# Fitting an antibody to a surface of mixed chemistry

How does one binder cover hydrophobic side chains while also satisfying acids, bases and exposed backbone? This site on an ABM domain-containing protein from Actinomycetes poses that problem to an antibody Fv. All structures and binding effects here are computed, so experiments might tell a different story.

Target: MSEARVRPERFEAFRDFVVSAVRTFPDRHPGLVAHEVLLAPPGTLLYVSRWRSEADLADYAGEHWRDRPVVLPGEDEYLVAPLQVRHFTLTPLN

Starting Fv: VH: QVQLVQSGAEVKKPGASVKVSCKASGYTDRYRAFHWVRQAPGQGLEWMGYIRPSRGDAKYNEKFKGKATMTSDTSASTAYMELSSLRSDDTAVYYCARAIPHLFWYLYWGQGTTVTVSS VL: DIVMTQSPSTLSASVGDRVTITCKASQSIFRFLAWYQQKPGKAPKLLISDASKLESGVPSRFSGSGSGTEFTLTISSLQPDDFATYFCQQYLEIPPTFGQGTKLEIK

Structure prediction before any mutation:
Amino acid sequence: MSEARVRPERFEAFRDFVVSAVRTFPDRHPGLVAHEVLLAPPGTLLYVSRWRSEADLADYAGEHWRDRPVVLPGEDEYLVAPLQVRHFTLTPLN
Amino acid sequence: QVQLVQSGAEVKKPGASVKVSCKASGYTDRYRAFHWVRQAPGQGLEWMGYIRPSRGDAKYNEKFKGKATMTSDTSASTAYMELSSLRSDDTAVYYCARAIPHLFWYLYWGQGTTVTVSS
Amino acid sequence: DIVMTQSPSTLSASVGDRVTITCKASQSIFRFLAWYQQKPGKAPKLLISDASKLESGVPSRFSGSGSGTEFTLTISSLQPDDFATYFCQQYLEIPPTFGQGTKLEIK
Repeated sequence: MSEARVRPERFEAFRDFVVSAVRTFPDRHPGLVAHEVLLAPPGTLLYVSRWRSEADLADYAGEHWRDRPVVLPGEDEYLVAPLQVRHFTLTPLN
Repeated sequence: QVQLVQSGAEVKKPGASVKVSCKASGYTDRYRAFHWVRQAPGQGLEWMGYIRPSRGDAKYNEKFKGKATMTSDTSASTAYMELSSLRSDDTAVYYCARAIPHLFWYLYWGQGTTVTVSS
Repeated sequence: DIVMTQSPSTLSASVGDRVTITCKASQSIFRFLAWYQQKPGKAPKLLISDASKLESGVPSRFSGSGSGTEFTLTISSLQPDDFATYFCQQYLEIPPTFGQGTKLEIK
């Protein structure tokens, strides 16, 4: 999970930027199982991704995936603070 | 210092196959894919696909599906690309390259392998 | 596929000149653009990523600008080592695609 603290006046532009970029990820990253963009206007966007394995997540995020966010080109221009990244283990409810 | 060293030049007849190798040295990062890019004489660069050595899975540019087969040997830090049913328009320099984990721009390139297909 | 179109195809210039190469994308690629230098018989060398981020070890006379569909590579004071072919590349979508190249020649 990646959390963006967004400049409020840039929120819709940032949403469009993130959606356009992450829409291509299933074709780039075979281990990506599911992903969502969560919106809390005017200042918060989350990108949540689920990976088949830690190895697939590391193929996406690099060797420092536990503590370094994946940063997109020009993303910082939209943000009031650096991205924060958190990792979770999924427990299905069925 | 990262280096990608490719196998030597090949001269082939139409209908033959060729297998190009690309060995990474200087560091090992099992998370980086090997990409293949071709450059035909007098032409620009074309992305052919990649292979991830940690999983052995490949993604191909649709243009090269059926022409190229990409494999890897993770223990040797080596990627391979086999080209089948060679034609004269397969004559090109074939580069291996390594991208950053999440985006496909290429910091490290092999020296290129020239494949010449002539009768 | 996203088509990348460079201009000019060939550029003649003298040492000390300021030169500008343009790259246009067929649709918005935001800042997902890289620039490469290639000399005869050599592999491409990455100069710039993220449209304007200068790669380590690349001389500061190189700069990139632009976002969306139009981008420029600028060499502020041309040096003998800079005569080469330059390519742009988008990496927003698969397949990643390259411009046709700009050959920078000595005048």

Numbering is sequential along each chain, and antibody residues are marked heavy or light. Each mutant is built on, and compared with, the working design, the best so far.

## 1. Light Phe32

Q: What comes of changing light phenylalanine 32 to tyrosine?

A: The mutation is computed to be strongly unfavorable. Phenylalanine sits against target Phe17, Ala21, Leu72 and Pro73, and the mutant has no reliable pose. Burying a hydroxyl among these nonpolar groups may be costly.

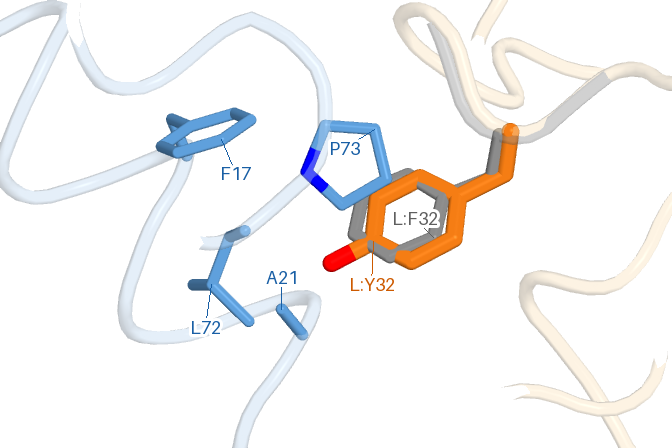
Light phenylalanine 32 (gray) to tyrosine (orange), with target Phe17, Ala21, Leu72 and Pro73 in blue. These views use one predicted model apiece and draw its polar contacts as dashes; a bond that most other predictions lack is treated as absent in the text.

## 2. Heavy Ser54

Q: How does heavy serine 54 to arginine fare?

A: It is computed to be neutral, so serine stays. Serine grazes target Asp59, whereas arginine forms a salt bridge with it and hydrogen-bonds to the target's Ala55 backbone, without evident benefit.

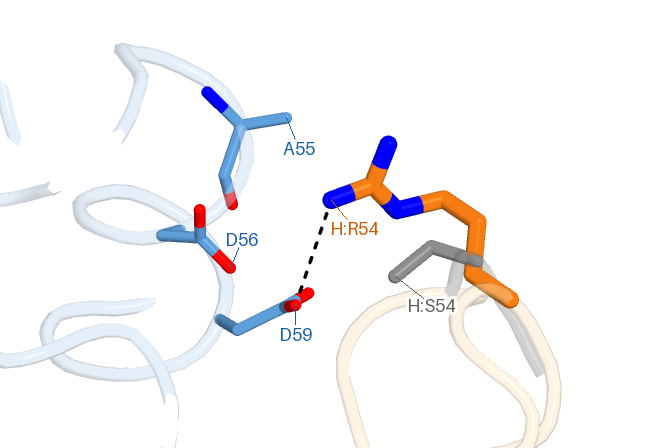
Heavy serine 54 to arginine, near target Ala55, Asp56 and Asp59.

## 3. Heavy Tyr31

Q: And heavy tyrosine 31 to arginine?

A: The computed effect is again neutral, and tyrosine remains. A glancing contact with target Asp59 becomes a salt bridge, which perhaps only repays the cost of displacing water.

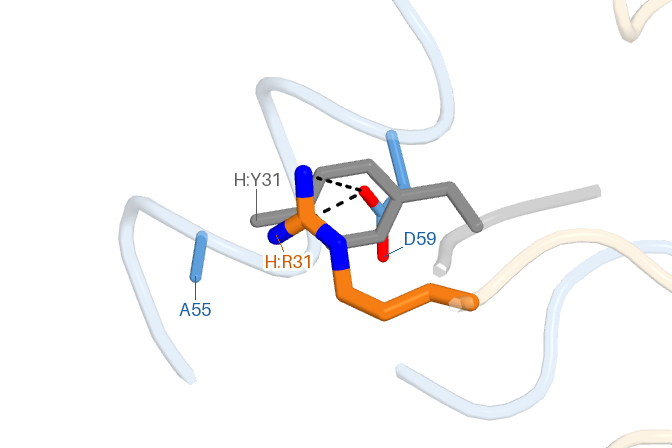
Heavy tyrosine 31 to arginine, near target Ala55 and Asp59, with the old binder overlaid on the new pose.

## 4. Heavy His102

Q: What does heavy histidine 102 to serine do?

A: This mutant is computed to be favorable and becomes the working design. Serine keeps the contacts with target Tyr60 and Val70 and adds a backbone-to-backbone hydrogen bond with that tyrosine. A smaller side chain may let the loop settle closer.

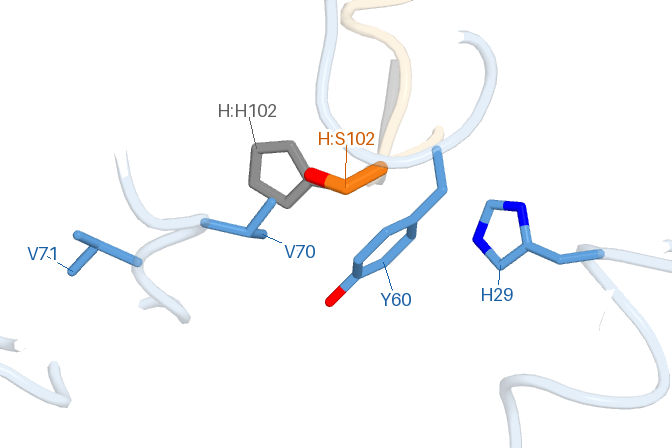
Heavy histidine 102 to serine, beside target His29, Tyr60 and Val70.

## 5. Light Asp50

Q: What about light aspartate 50 to tyrosine?

A: The computed result is strongly unfavorable. Aspartate rests against target Pro73, while the mutant cannot be placed with confidence. The ring may be too bulky here.

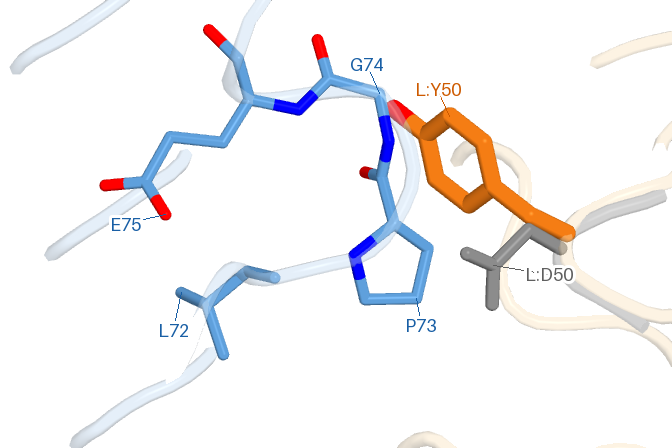
Light aspartate 50 to tyrosine, overlaid on the earlier pose near target Leu72, Pro73 and Gly74.

## 6. Heavy Arg52 and Ser102, light Phe30

Q: What follows from heavy arginine 52 to glycine, heavy serine 102 to aspartate and light phenylalanine 30 to aspartate?

A: Together they are computed to be strongly unfavorable, with no dependable pose. They remove the arginine that pairs with target Asp56 and Asp59 and the ring covering target Phe17 and Ser20, and put charge where serine meets target Tyr60. Any of these could matter.

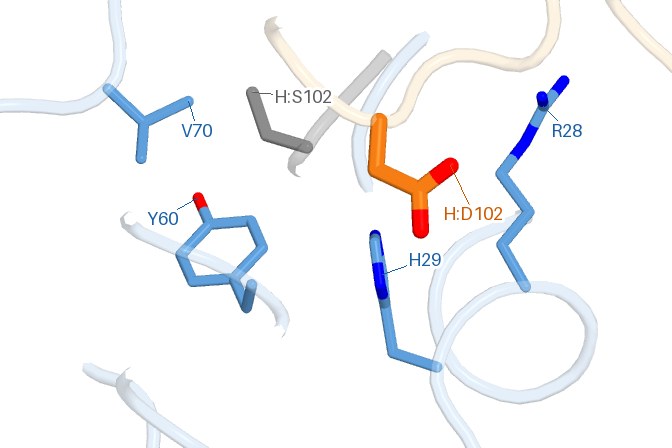
Heavy serine 102 to aspartate, with target Arg28, His29, Tyr60 and Val70.

## 7. Heavy Leu103

Q: How does heavy leucine 103 to phenylalanine turn out?

A: Computed to be favorable, it joins the working design. Leucine touches target Pro73, but phenylalanine also reaches target Val70 and Leu72. Broader nonpolar packing plausibly outweighs a lost salt bridge between light Arg31 and target Glu77.

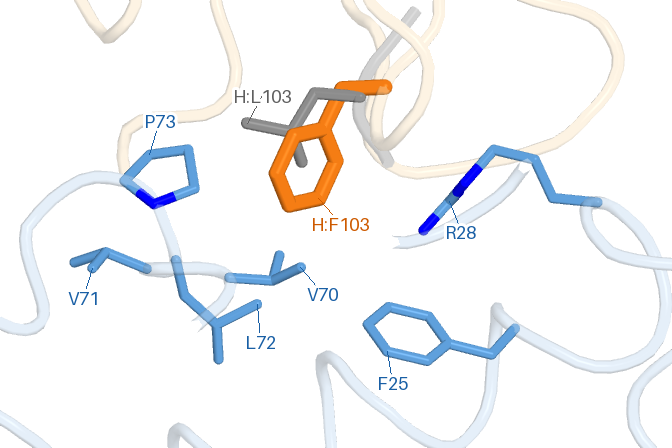
Heavy leucine 103 to phenylalanine, beside target Val70, Leu72 and Pro73.

## 8. Heavy Phe104

Q: Next door, what does heavy phenylalanine 104 to methionine do?

A: It is computed to be unfavorable. The ring lies against target Arg28, which methionine only brushes, and heavy Ser102 loses its backbone hydrogen bond to target His29. A flat face probably suits the arginine better than a flexible chain.

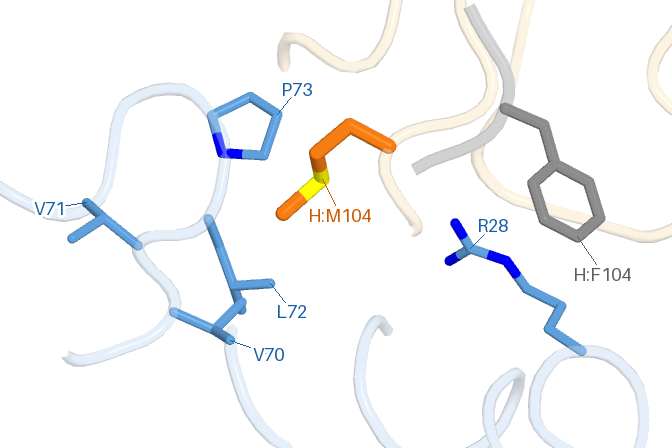
Heavy phenylalanine 104 to methionine, near target Arg28, with the old binder overlaid on the new pose.

## 9. Heavy Pro101 and Phe103, light Tyr91

Q: What if heavy proline 101 goes to glycine, heavy phenylalanine 103 to leucine and light tyrosine 91 to lysine?

A: The set is computed to be strongly unfavorable. The heavy positions lose steady contact with target Gly62, Val70, Leu72 and Pro73. Lysine gives up tyrosine's contact with target Pro73 and just skims target Arg28. The individual costs cannot be separated.

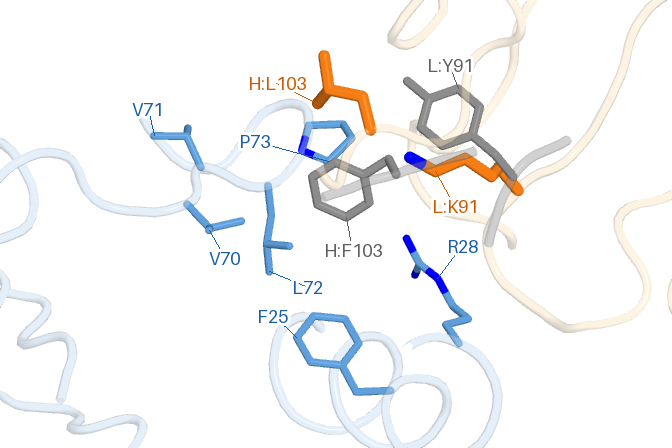
Heavy phenylalanine 103 to leucine and light tyrosine 91 to lysine, near target Arg28, Val70 and Pro73.

## 10. Heavy Arg30, Arg52 and Arg55

Q: On the heavy chain, how do arginine 30 to glutamate, arginine 52 to phenylalanine and arginine 55 to asparagine fare?

A: Their computed effect is unfavorable. Heavy position 30 makes no lasting contact either way. The other two shed likely repulsion from target Arg52 but lose salt bridges to target Asp56 and Asp59. The new ring's contacts with target Pro30 and Asp59 apparently fail to compensate.

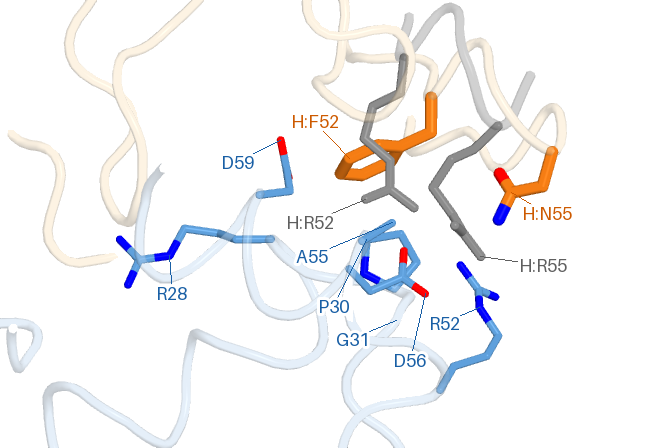
Heavy arginine 52 to phenylalanine and arginine 55 to asparagine, near target Pro30, Arg52, Asp56 and Asp59.

## 11. Heavy Pro101 and Phe104, light Asp50

Q: What about heavy proline 101 to lysine, heavy phenylalanine 104 to tryptophan and light aspartate 50 to tryptophan?

A: This combination is computed to be strongly unfavorable. The original residues meet target Gly62, Arg28 and Pro73, respectively. Every replacement is larger, suggesting crowding, but no trustworthy pose emerges to check that.

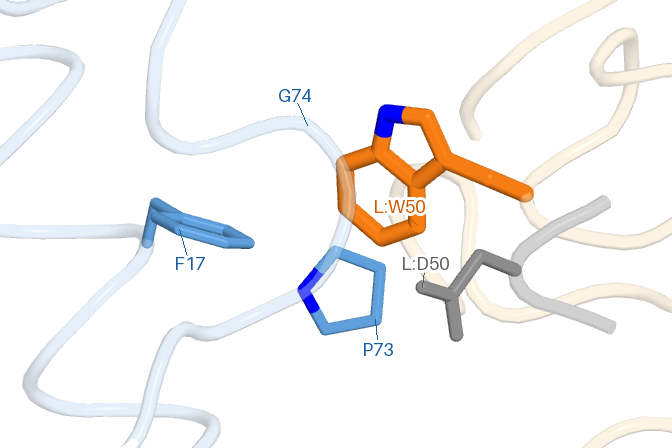
Light aspartate 50 to tryptophan, with target Phe17, Pro73 and Gly74.

## 12. Heavy Asp57 and Phe104, light Phe30

Q: What comes of heavy aspartate 57 to serine, heavy phenylalanine 104 to arginine and light phenylalanine 30 to valine?

A: The computed outcome is strongly unfavorable. Serine loses a faint contact with target Pro30, and valine keeps target Phe17 but misses Ser20. Arginine hydrogen-bonds to the target's Val71 backbone instead of covering target Arg28. Lost packing may explain the combined cost.

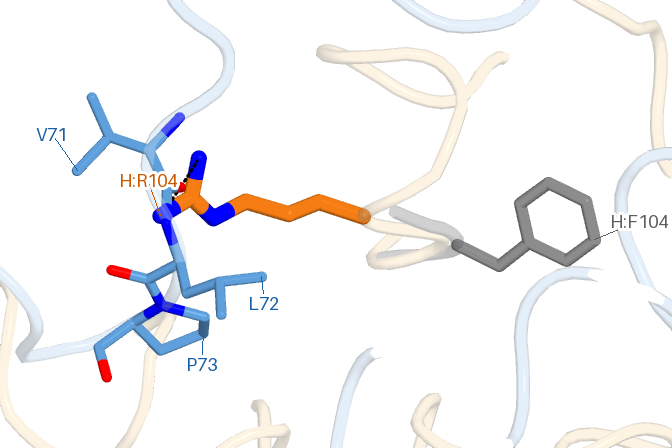
Heavy phenylalanine 104 to arginine, near target Val71, with the old binder overlaid on the new pose.

## 13. Heavy Ser54, light Leu92 and Ile94

Q: How do heavy serine 54 to arginine, light leucine 92 to phenylalanine and light isoleucine 94 to leucine turn out?

A: The trio is computed to be favorable, and all three enter the working design. Phenylalanine retains backbone hydrogen bonds to target Thr24 and Arg28 and extends packing to target Ser20 and Ala21. Light Leu94 reaches target Asp27 as well as Arg28, and heavy Lys59 regains a salt bridge to that aspartate. Heavy Arg54 makes no stable contact, so the light mutations seem the likelier contributors, though neither is tested alone.

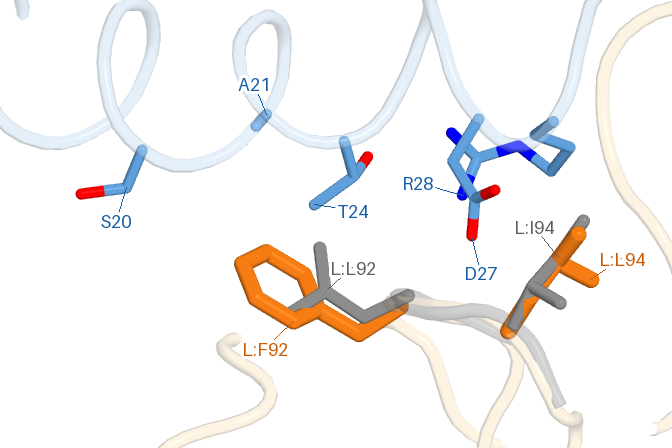
Light leucine 92 to phenylalanine and isoleucine 94 to leucine, along target Ser20, Ala21, Thr24, Asp27 and Arg28.

## 14. Heavy Phe103, light Phe92 and Glu93

Q: What follows from heavy phenylalanine 103 to tyrosine, light phenylalanine 92 to tryptophan and light glutamate 93 to asparagine?

A: Jointly, they are computed to be strongly unfavorable. Tyrosine hydrogen-bonds to the target's Val71 backbone but loses packing against target Val70 and Pro73. The light positions lose a hydrogen bond and a packing contact with target Thr24, and the backbone link between heavy Ser102 and target Tyr60 disappears. No single cause can be assigned.

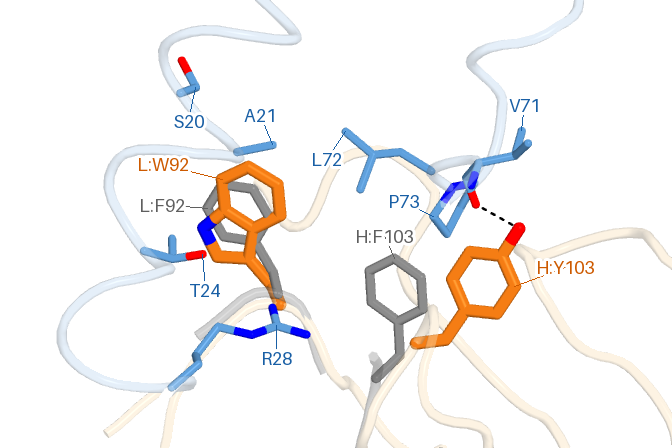
Heavy phenylalanine 103 to tyrosine and light phenylalanine 92 to tryptophan, near target Thr24, Val71 and Leu72.

## 15. Heavy Tyr50

Q: What does heavy tyrosine 50 to leucine do?

A: It is computed to be neutral, and tyrosine is kept. Leucine loses contact with target Pro30 and a hydrogen bond to the target's Arg28 backbone. Heavy Arg52 bonds to that backbone instead, perhaps compensating, though it lets go of target Asp56.

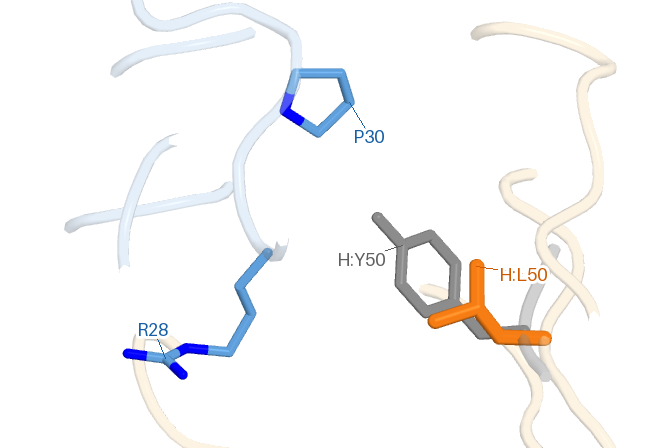
Heavy tyrosine 50 to leucine, beside target Arg28 and Pro30.

## What this target wants

Mutant 13 is the best design, computed to be far more favorable than the start. It carries heavy Arg54, Ser102 and Phe103, with light Phe92 and Leu94.

Final Fv: VH: QVQLVQSGAEVKKPGASVKVSCKASGYTDRYRAFHWVRQAPGQGLEWMGYIRPRRGDAKYNEKFKGKATMTSDTSASTAYMELSSLRSDDTAVYYCARAIPSFFWYLYWGQGTTVTVSS VL: DIVMTQSPSTLSASVGDRVTITCKASQSIFRFLAWYQQKPGKAPKLLISDASKLESGVPSRFSGSGSGTEFTLTISSLQPDDFATYFCQQYFELPPTFGQGTKLEIK

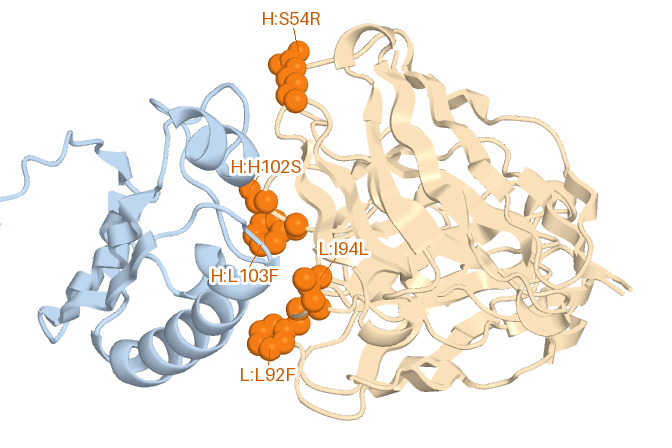
The final complex, with the target pale blue, the binder pale orange and side chains that differ from the start as orange spheres.

The predictions favor a small serine at heavy 102, bonded to the target's Tyr60 backbone, followed by two phenylalanines: heavy 103 across target Val70 to Pro73, and heavy 104 against target Arg28. They also favor phenylalanine at light 32, beside target Phe17 and Leu72.

Combined mutants give less direct support to phenylalanines at light 30 and 92, tyrosine at light 91, leucine at light 94, and arginines at heavy 52 and 55 facing the target's aspartates.

The predictions argue against a hydroxyl at light 32, a bulky ring at light 50 and flexible chains at heavy 104. Extra salt bridges to target Asp59 bring no clear predicted benefit, while the gains accompany broader packing and backbone hydrogen bonds.